Designing a minibinder against a DUF493 domain-containing protein

A tyrosine on one of the target's strands is the landmark of this site, with both contacting helices of the starting binder gathered around its ring. The target is a DUF493 domain-containing protein from unclassified Bacteroidota, possibly just one domain of it, and the binder is an 88-residue miniprotein. All structures and effects described here come from computer prediction, and none has been checked by experiment.

Target sequence: MESKSLDYNNLLFHLVKDFSWPNEYMFKFIVPFDVSSLNELKALFHSKAKVSHRESKNGKYISLTALQIMENPDEVIEIYLKAEKIKDIIAL

Starting binder: MSAFALYEEAYSALSSIAEEIADEIFDGIDRIADRLDPDDELDEEAREELEDKYGAEFFRRIRRSKRPESLEEFHRVVAEAIDELFEQ

The predicted pose of the binder on its target:
Amino acid sequence: MESKSLDYNNLLFHLVKDFSWPNEYMFKFIVPFDVSSLNELKALFHSKAKVSHRESKNGKYISLTALQIMENPDEVIEIYLKAEKIKDIIAL
Amino acid sequence: MSAFALYEEAYSALSSIAEEIADEIFDGIDRIADRLDPDDELDEEAREELEDKYGAEFFRRIRRSKRPESLEEFHRVVAEAIDELFEQ
């Protein structure tokens, strides 16, 4: 998966084509474990979002899942753009 | 069948695929730990240092890899990344 930038043209095409809006969209990210990184990830989402996370067996990595109602595809792209700035993130 | 039903199917499929990709990445991290010290001979500090080093390189390789066209392809990507870490 590409490290620091998503193919936003391709993603936007699929978001417009395959979804209707508003929509409860599922975000999933993986980062190396760091309290700062977890807090940065949680801060991307509204307080009403359904957010959970789990750790790898050795505790060194975190997978975060967020379910948030998104009004349109542009808002989804905005979340990915903000997330991209987090150190060593993988967006799924 | 309605547009609503089709929408539900697409959403479920995407959520399932993302979760399986995450599982494969975590399984890869676990496999690295197992291959580093299969006989449990390293002391805790040495093992932690190697796990950090190999895990970070594995994670970087996955982060830089092209988005896979299938879960089967991703399984191969993960397996090859691990094998390359332990070659030379």

The landmark is the target's Tyr61. In the starting model, the binder's first helix lies across the target's strands, reaching from Phe19 past Lys28, Ile30 and Arg54 to Tyr61. Its second helix meets the target's Lys60, Tyr61, Asp88 and Ile90. Every substitution is made in the binder, and each trial is compared with the best design so far.

Trial 1. A18K+A22V is predicted to stabilize the complex. The binder's Ala18 only rests against the target's Lys28, whereas Lys18 also lies along Met26 and Leu92 and hydrogen-bonds to their backbones and to Tyr80. A lysine suits such a spot because its long hydrocarbon stem ends in a hydrogen-bond donor. The binder's Val22 turns the glancing contacts of alanine into firm ones with the target's Lys28, Ile30 and Ser63, although binder Phe26 loses touch with Ile30. Either substitution could supply the gain, and both are carried forward.

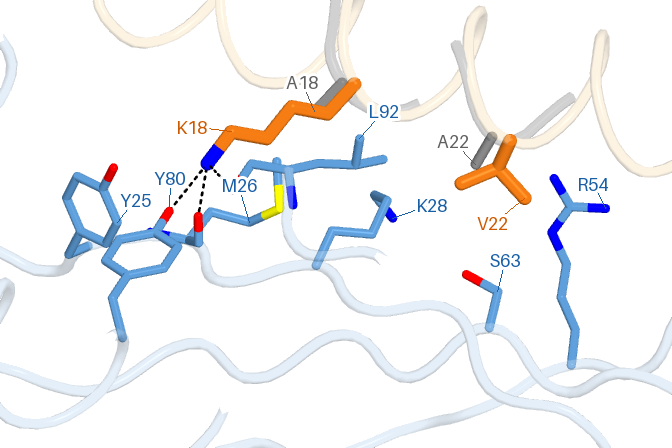
A18K+A22V near target Met26, Lys28, Ser63, Tyr80 and Leu92, with old side chains in gray, new ones in orange and target residues in blue. Only one of the repeated predictions is pictured each time, with dashes for its possible hydrogen bonds; some don't hold up in repeat predictions, and the text doesn't count them.

Trial 2. With E48K+R67A, predicted binding is essentially unchanged. The binder's Glu48 forms a salt bridge with the target's Lys60, which a lysine cannot keep, and loop position 67 makes no lasting contact as either arginine or alanine. That salt bridge therefore seems dispensable, perhaps because binder Asp52 also pairs with Lys60. Neither substitution is kept.

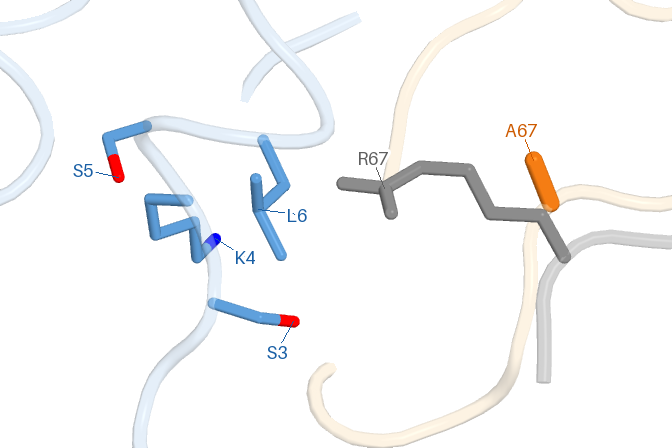
R67A with target Ser3, Lys4, Ser5 and Leu6.

Trial 3. A5F+S65A leaves predicted affinity about where it was. Neither binder position, one early in the first helix and the other in a loop, holds on to the target before or after. A large hydrophobic ring has little to offer without a surface to cover, and the pair is set aside.

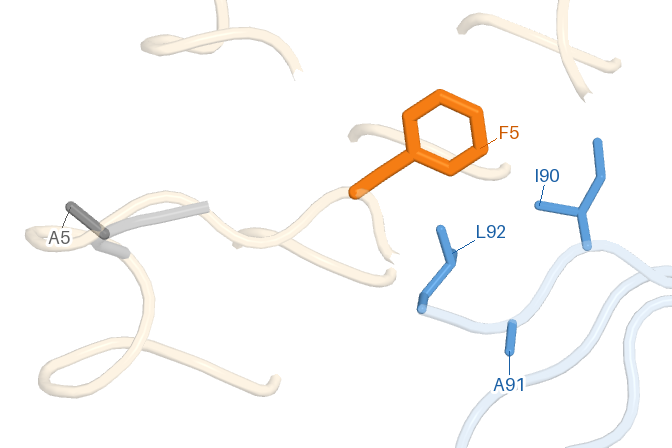
A5F with target Ile90, Ala91 and Leu92, the old binder overlaid on the new pose.

Trial 4. Y7L+E19I is a much poorer predicted binder and is dropped. The model cannot place it reliably, so only the old contacts offer clues. The binder's Tyr7 merely grazes the target's Phe19, but binder Glu19 forms salt bridges with the target's Lys28 and Arg54. Isoleucine cannot pair with those positive charges, which makes E19I the likelier cause.

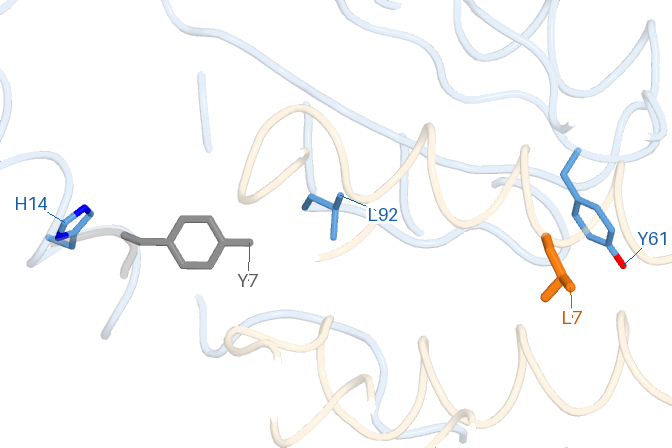
Y7L with target His14, Tyr61 and Leu92, the variant overlaid on the earlier design's pose.

Trial 5. Predicted affinity falls sharply with E8S+K18D, and no dependable binding arrangement emerges. The binder's Glu8 has no regular partner on the target, while Lys18 hydrogen-bonds to the target's Tyr80 and the backbone of Met26 and Leu92. Aspartate is shorter, oppositely charged and unable to donate those bonds, so position 18 probably accounts for the loss. The pair is rejected.

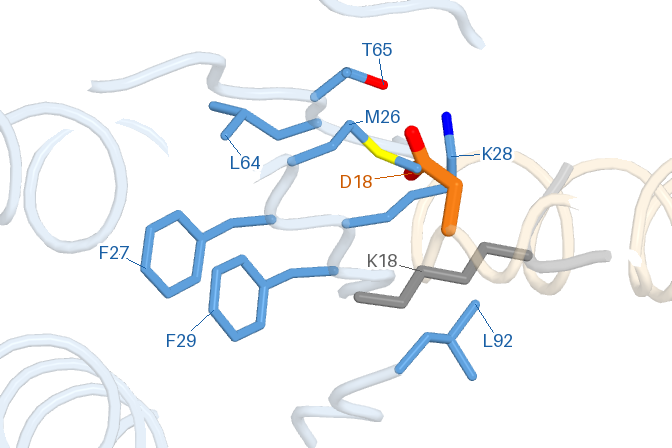
K18D with target Met26, Lys28 and Leu92, the variant overlaid on the earlier design's pose.

Trial 6. E19R+I25A is predicted to destabilize the complex severely. The binder's Arg19 still touches the target's Lys28, but the salt bridges to Lys28 and Arg54 are gone, and a positive side chain now sits in a positive patch. The binder's Ala25 hardly reaches the target's Ile30, which isoleucine covers, and binder Val22 slips away from Lys28. New contacts from binder Ser15 to target Met26 and from binder Asp30 to the backbone of target Lys57 do not compensate. Both substitutions plausibly hurt, and neither is kept.

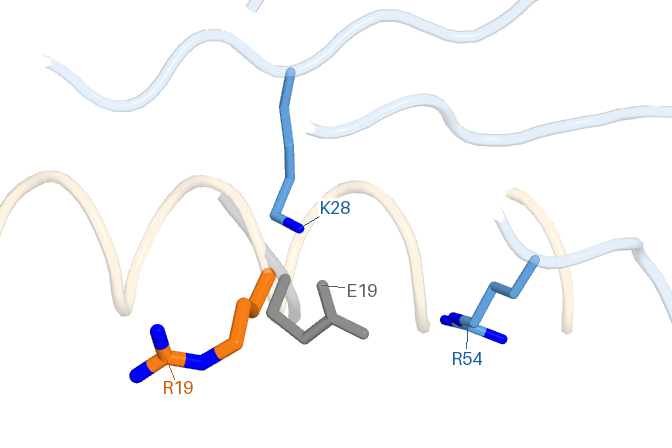
E19R with target Lys28 and Arg54.

Trial 7. S2L+I29F is a better predicted binder. Position 2 stays clear of the target as serine or leucine, while the binder's Phe29 sits against the target's Tyr61, as isoleucine did. A phenyl ring may fit that aromatic neighbour better, though the two substitutions are not tested apart. Elsewhere, binder Ser15 gains contact with target Met26, and binder Phe59 trades the target's Val31 for Asp88. Both substitutions join A18K+A22V in the best design so far.

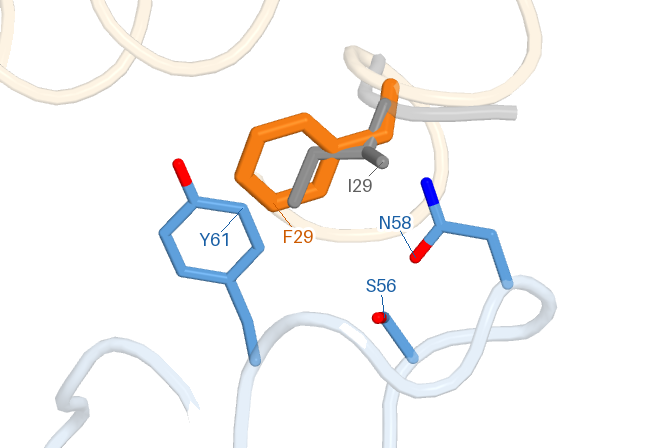
I29F with target Ser56, Asn58 and Tyr61.

Trial 8. Predicted binding is greatly reduced by A56S+F59V. The binder's Phe59, on the second helix, spans the target's Ile30, Pro32, Tyr61, Asp88 and Ile90, and the smaller valine no longer reaches Ile30 or Pro32. Binder Ser56 gains a backbone hydrogen bond to Tyr61, but the binder as a whole moves. Its Val22 leaves the target's Lys28, its Phe26 leaves Tyr61, and its Arg63 loses the salt bridge to Asp88. An underfilled hydrophobic patch is a plausible cause, and the variant is discarded.

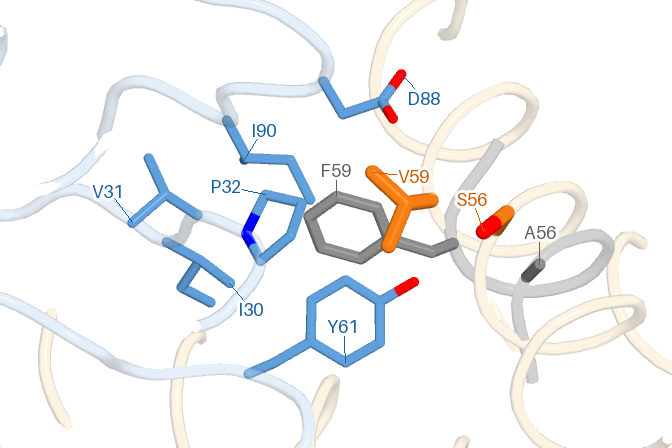
A56S+F59V with target Ile30, Pro32, Tyr61, Asp88 and Ile90.

Trial 9. I21Q+D27G brings a steep fall in predicted affinity and leaves the binder's placement uncertain. The binder's Ile21 lies against Leu92, the last residue of the target chain, and polar glutamine is a poor match for a leucine. Binder Asp27 has no regular contact, but glycine within a helix tends to loosen it. Either effect could be responsible, and neither substitution goes forward.

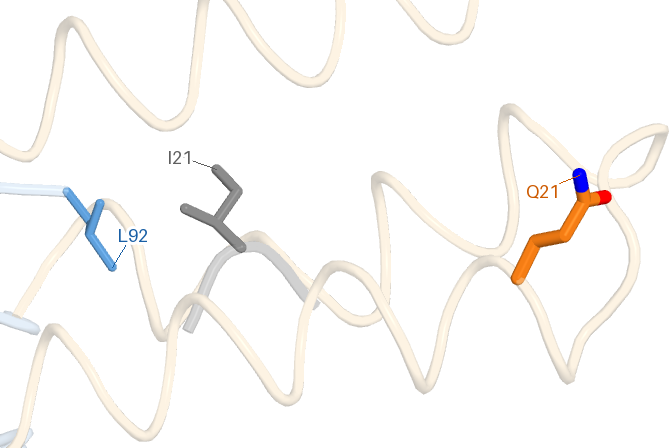
I21Q with target Leu92, the variant overlaid on the earlier design's pose.

Trial 10. F4E+A56S makes no clear difference to predicted binding and is not adopted. Binder position 4 is out of contact either way, and Ser56 only brushes the target's Tyr61, just as alanine does. Since A56S is tolerated here, the loss in trial 8 most likely comes from F59V.

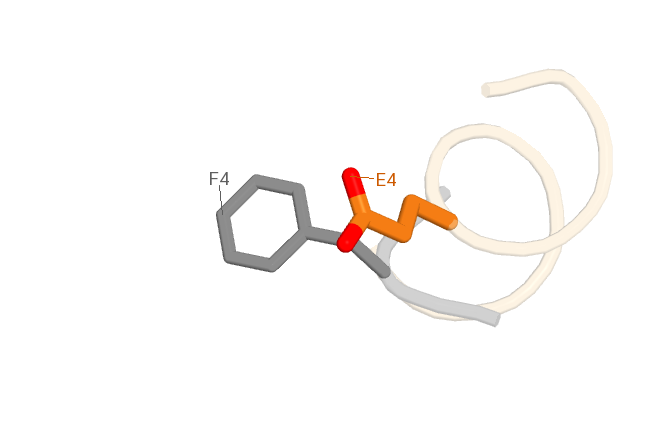
F4E, with no target residue near enough to be drawn.

Trial 11. D52Y+I62R is predicted to destabilize the complex badly, and the model finds no trustworthy arrangement for it. Tyrosine cannot keep the salt bridge from binder Asp52 to target Lys60, and arginine puts a charge where binder Ile62 meets the target's hydrophobic Ile90. Trial 2 shows that another bridge to Lys60 can be spared, which hints at position 62, but the two bridges need not matter equally. The pair is dropped.

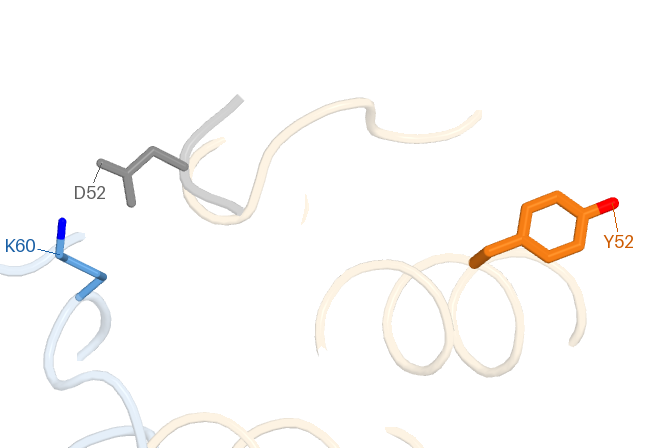
D52Y with target Lys60, the variant overlaid on the earlier design's pose.

Trial 12. Predicted affinity holds roughly steady with Y7H+Y11F. The binder's Tyr11 touches the target's Phe19 and Tyr25 and hydrogen-bonds to the backbone of Glu24. Binder Phe11, lacking the hydroxyl, gives up that bond and Tyr25, but keeps Phe19 and adds the target's His14. Binder position 7 swaps a faint contact with Phe19 for a faint one with His14. This end of the helix appears adaptable, and the best design so far stands.

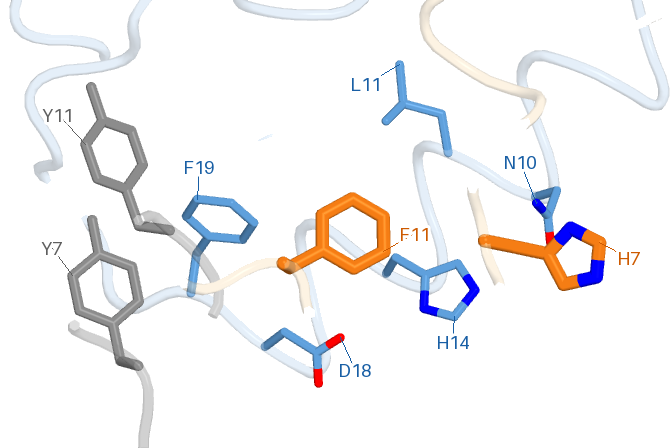
Y7H+Y11F with target His14, Asp18 and Phe19, the old binder overlaid on the new pose.

Trial 13. K18T+D30W is a far poorer predicted binder, with no reliable modelled complex. In the best design so far, binder Lys18 hydrogen-bonds to the target's Tyr25 as well as Tyr80 and the backbone of Met26 and Leu92. Threonine is polar but probably too short to reach these partners. Tryptophan also adds considerable bulk where binder Asp30 meets the target's Lys57, so the blame cannot be assigned. Neither is kept.

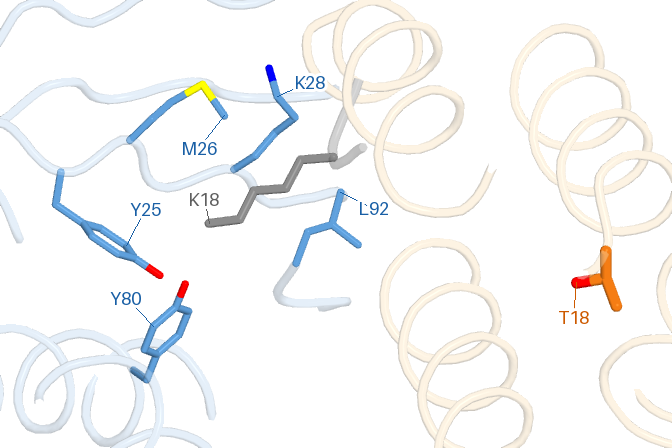
K18T with target Tyr25, Met26, Lys28, Tyr80 and Leu92, the variant overlaid on the earlier design's pose.

Trial 14. With F59V+I62L, predicted binding is heavily reduced, and the binder's position is unresolved. Valine again removes the ring of binder Phe59 from the target's Ile30, Pro32 and Tyr61 patch. Leucine is a conservative replacement for binder Ile62 against the target's Ile90, but its own effect is hidden. The result agrees with trial 8, and the variant is rejected.

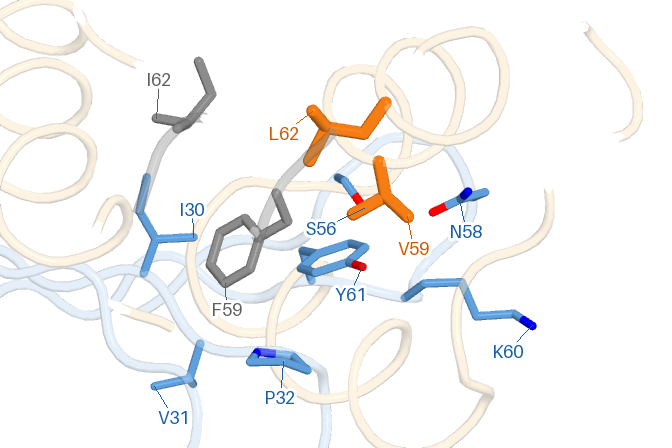
F59V+I62L with target Ile30, Pro32, Lys60 and Tyr61, the variant overlaid on the earlier design's pose.

Trial 15. Predicted affinity falls a long way with E19D+F59E. The binder's Asp19, one carbon shorter than glutamate, keeps the salt bridge to the target's Lys28 but loses Arg54. Binder Glu59 gives up the target's Ile30 and Pro32 and brings a negative charge close to Asp88, where repulsion is expected. Binder Phe26 picks up Ile30, while Ser15 and Arg63 lose the target's Met26 and Ile89, respectively. Both substitutions look unfavorable, and both are dropped.

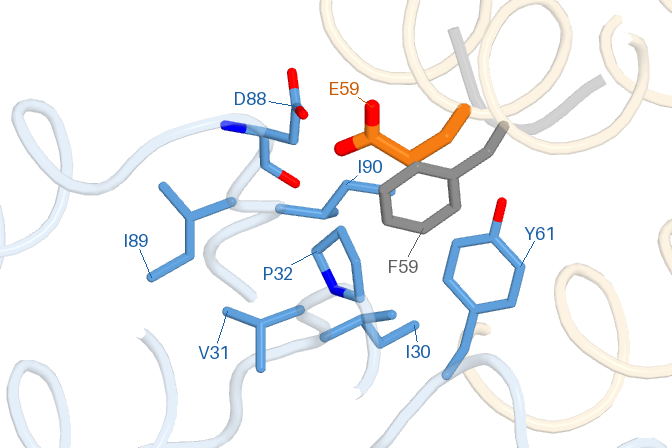
F59E with target Ile30, Pro32, Tyr61, Asp88 and Ile90.

Trial 16. I21L+E48T is predicted to destabilize the complex substantially. Binder Leu21 does not keep isoleucine's contact with the target's Leu92, and Thr48 loses the salt bridge to the target's Lys60. The binder settles differently, its Ser15 and Lys18 parting from the target's Met26 and its Tyr11 from the backbone of Glu24. Because losing the same bridge costs little in trial 2, I21L is the stronger suspect, suggesting that shape matters here as well as hydrophobicity. The pair is not kept.

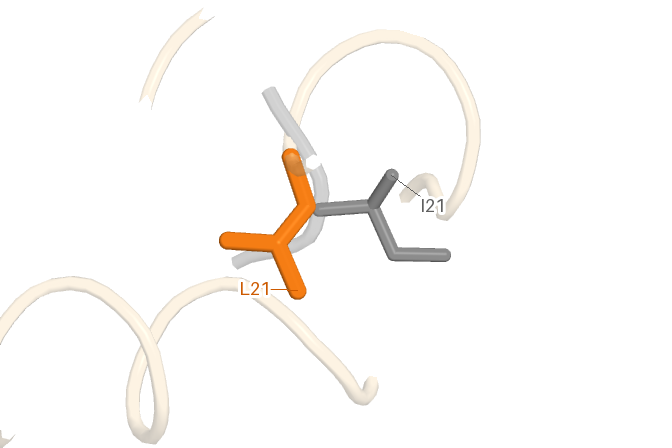
I21L, the old binder overlaid on the new pose, with no target residue near enough to be drawn.

Trial 17. D23Q+F29W is a much poorer predicted binder and is set aside. The salt bridge from binder Asp23 to the target's Arg54 becomes a neutral hydrogen bond. Binder Trp29 still lies against the target's Tyr61, and binder Phe26 regains Ile30. These modest contact changes do not readily explain so large a loss, although the missing charge or the bulkier ring may contribute.

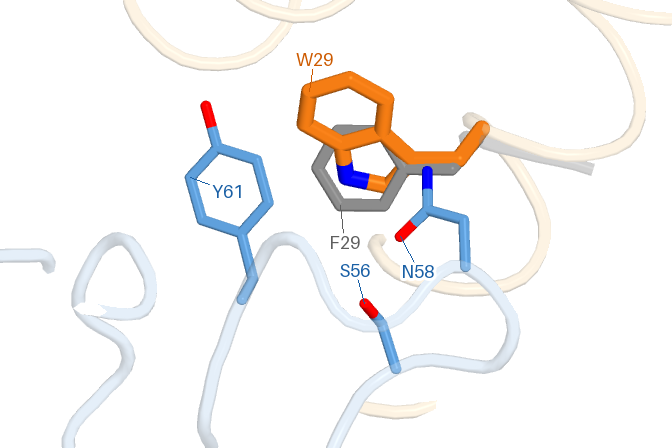
F29W with target Ser56, Asn58 and Tyr61.

Trial 18. K18L+F59I greatly reduces predicted binding, and the model offers no dependable placement. At binder position 18, leucine is hydrophobic like the lysine stem but has no amino group to bond with the target's Tyr25, Tyr80 or backbone. At position 59, isoleucine lacks the breadth of the ring that spans the target's Ile30, Pro32, Tyr61 and Ile90. Either loss might be enough, and the variant is discarded.

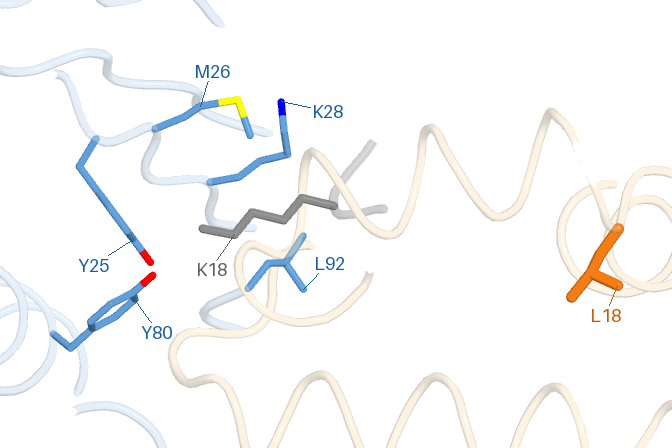
K18L with target Tyr25, Met26, Lys28, Tyr80 and Leu92, the variant overlaid on the earlier design's pose.

The best design overall comes from trial 7 and carries S2L+A18K+A22V+I29F. It is a better predicted binder than the starting design, and its interface is modelled with confidence.

Final binder: MLAFALYEEAYSALSSIKEEIVDEIFDGFDRIADRLDPDDELDEEAREELEDKYGAEFFRRIRRSKRPESLEEFHRVVAEAIDELFEQ

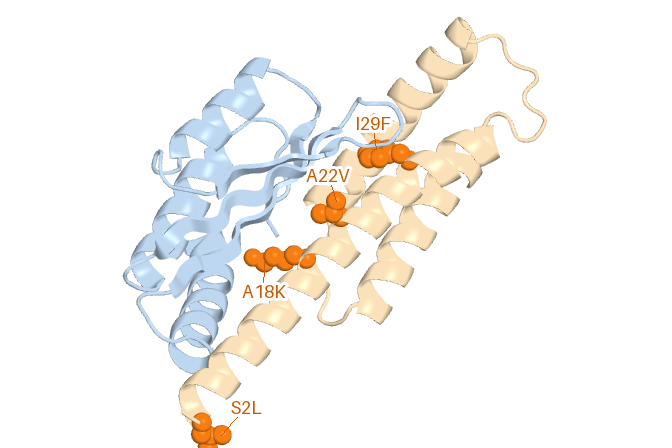
The whole final complex, with the target in pale blue, the binder in pale orange and side chains that differ from the start as orange spheres.

For this target, the predictions favor a first helix that combines long polar side chains with closely fitted hydrophobic ones. Binder Lys18 reaches the target's Tyr25, Tyr80 and the backbone of Met26 and Leu92, while binder Glu19 and Asp23 answer the positive patch of Lys28 and Arg54. Binder Ile21 meets the target's Leu92, and Val22 and Ile25 cover its Ile30. Around the target's Tyr61, the favored arrangement is phenylalanine at binder positions 26, 29 and 59, although position 26 is never varied. On the second helix, Phe59 and Ile62 cover the target's Ile90, and Arg63 pairs with its Asp88.

The predictions disfavor variants that put a short or nonpolar residue at binder position 18, alter the charge or reach of Glu19, replace Ile21 even with leucine, or put a smaller or acidic residue at 59. Since substitutions come in pairs, these single-position lessons are inferences, best supported at 18, 19 and 59. Binder positions 4, 5, 7, 11, 48, 56, 65 and 67 accept at least one substitution with little predicted effect, so the closest attention belongs to the middle of the first helix and the patch around Phe59.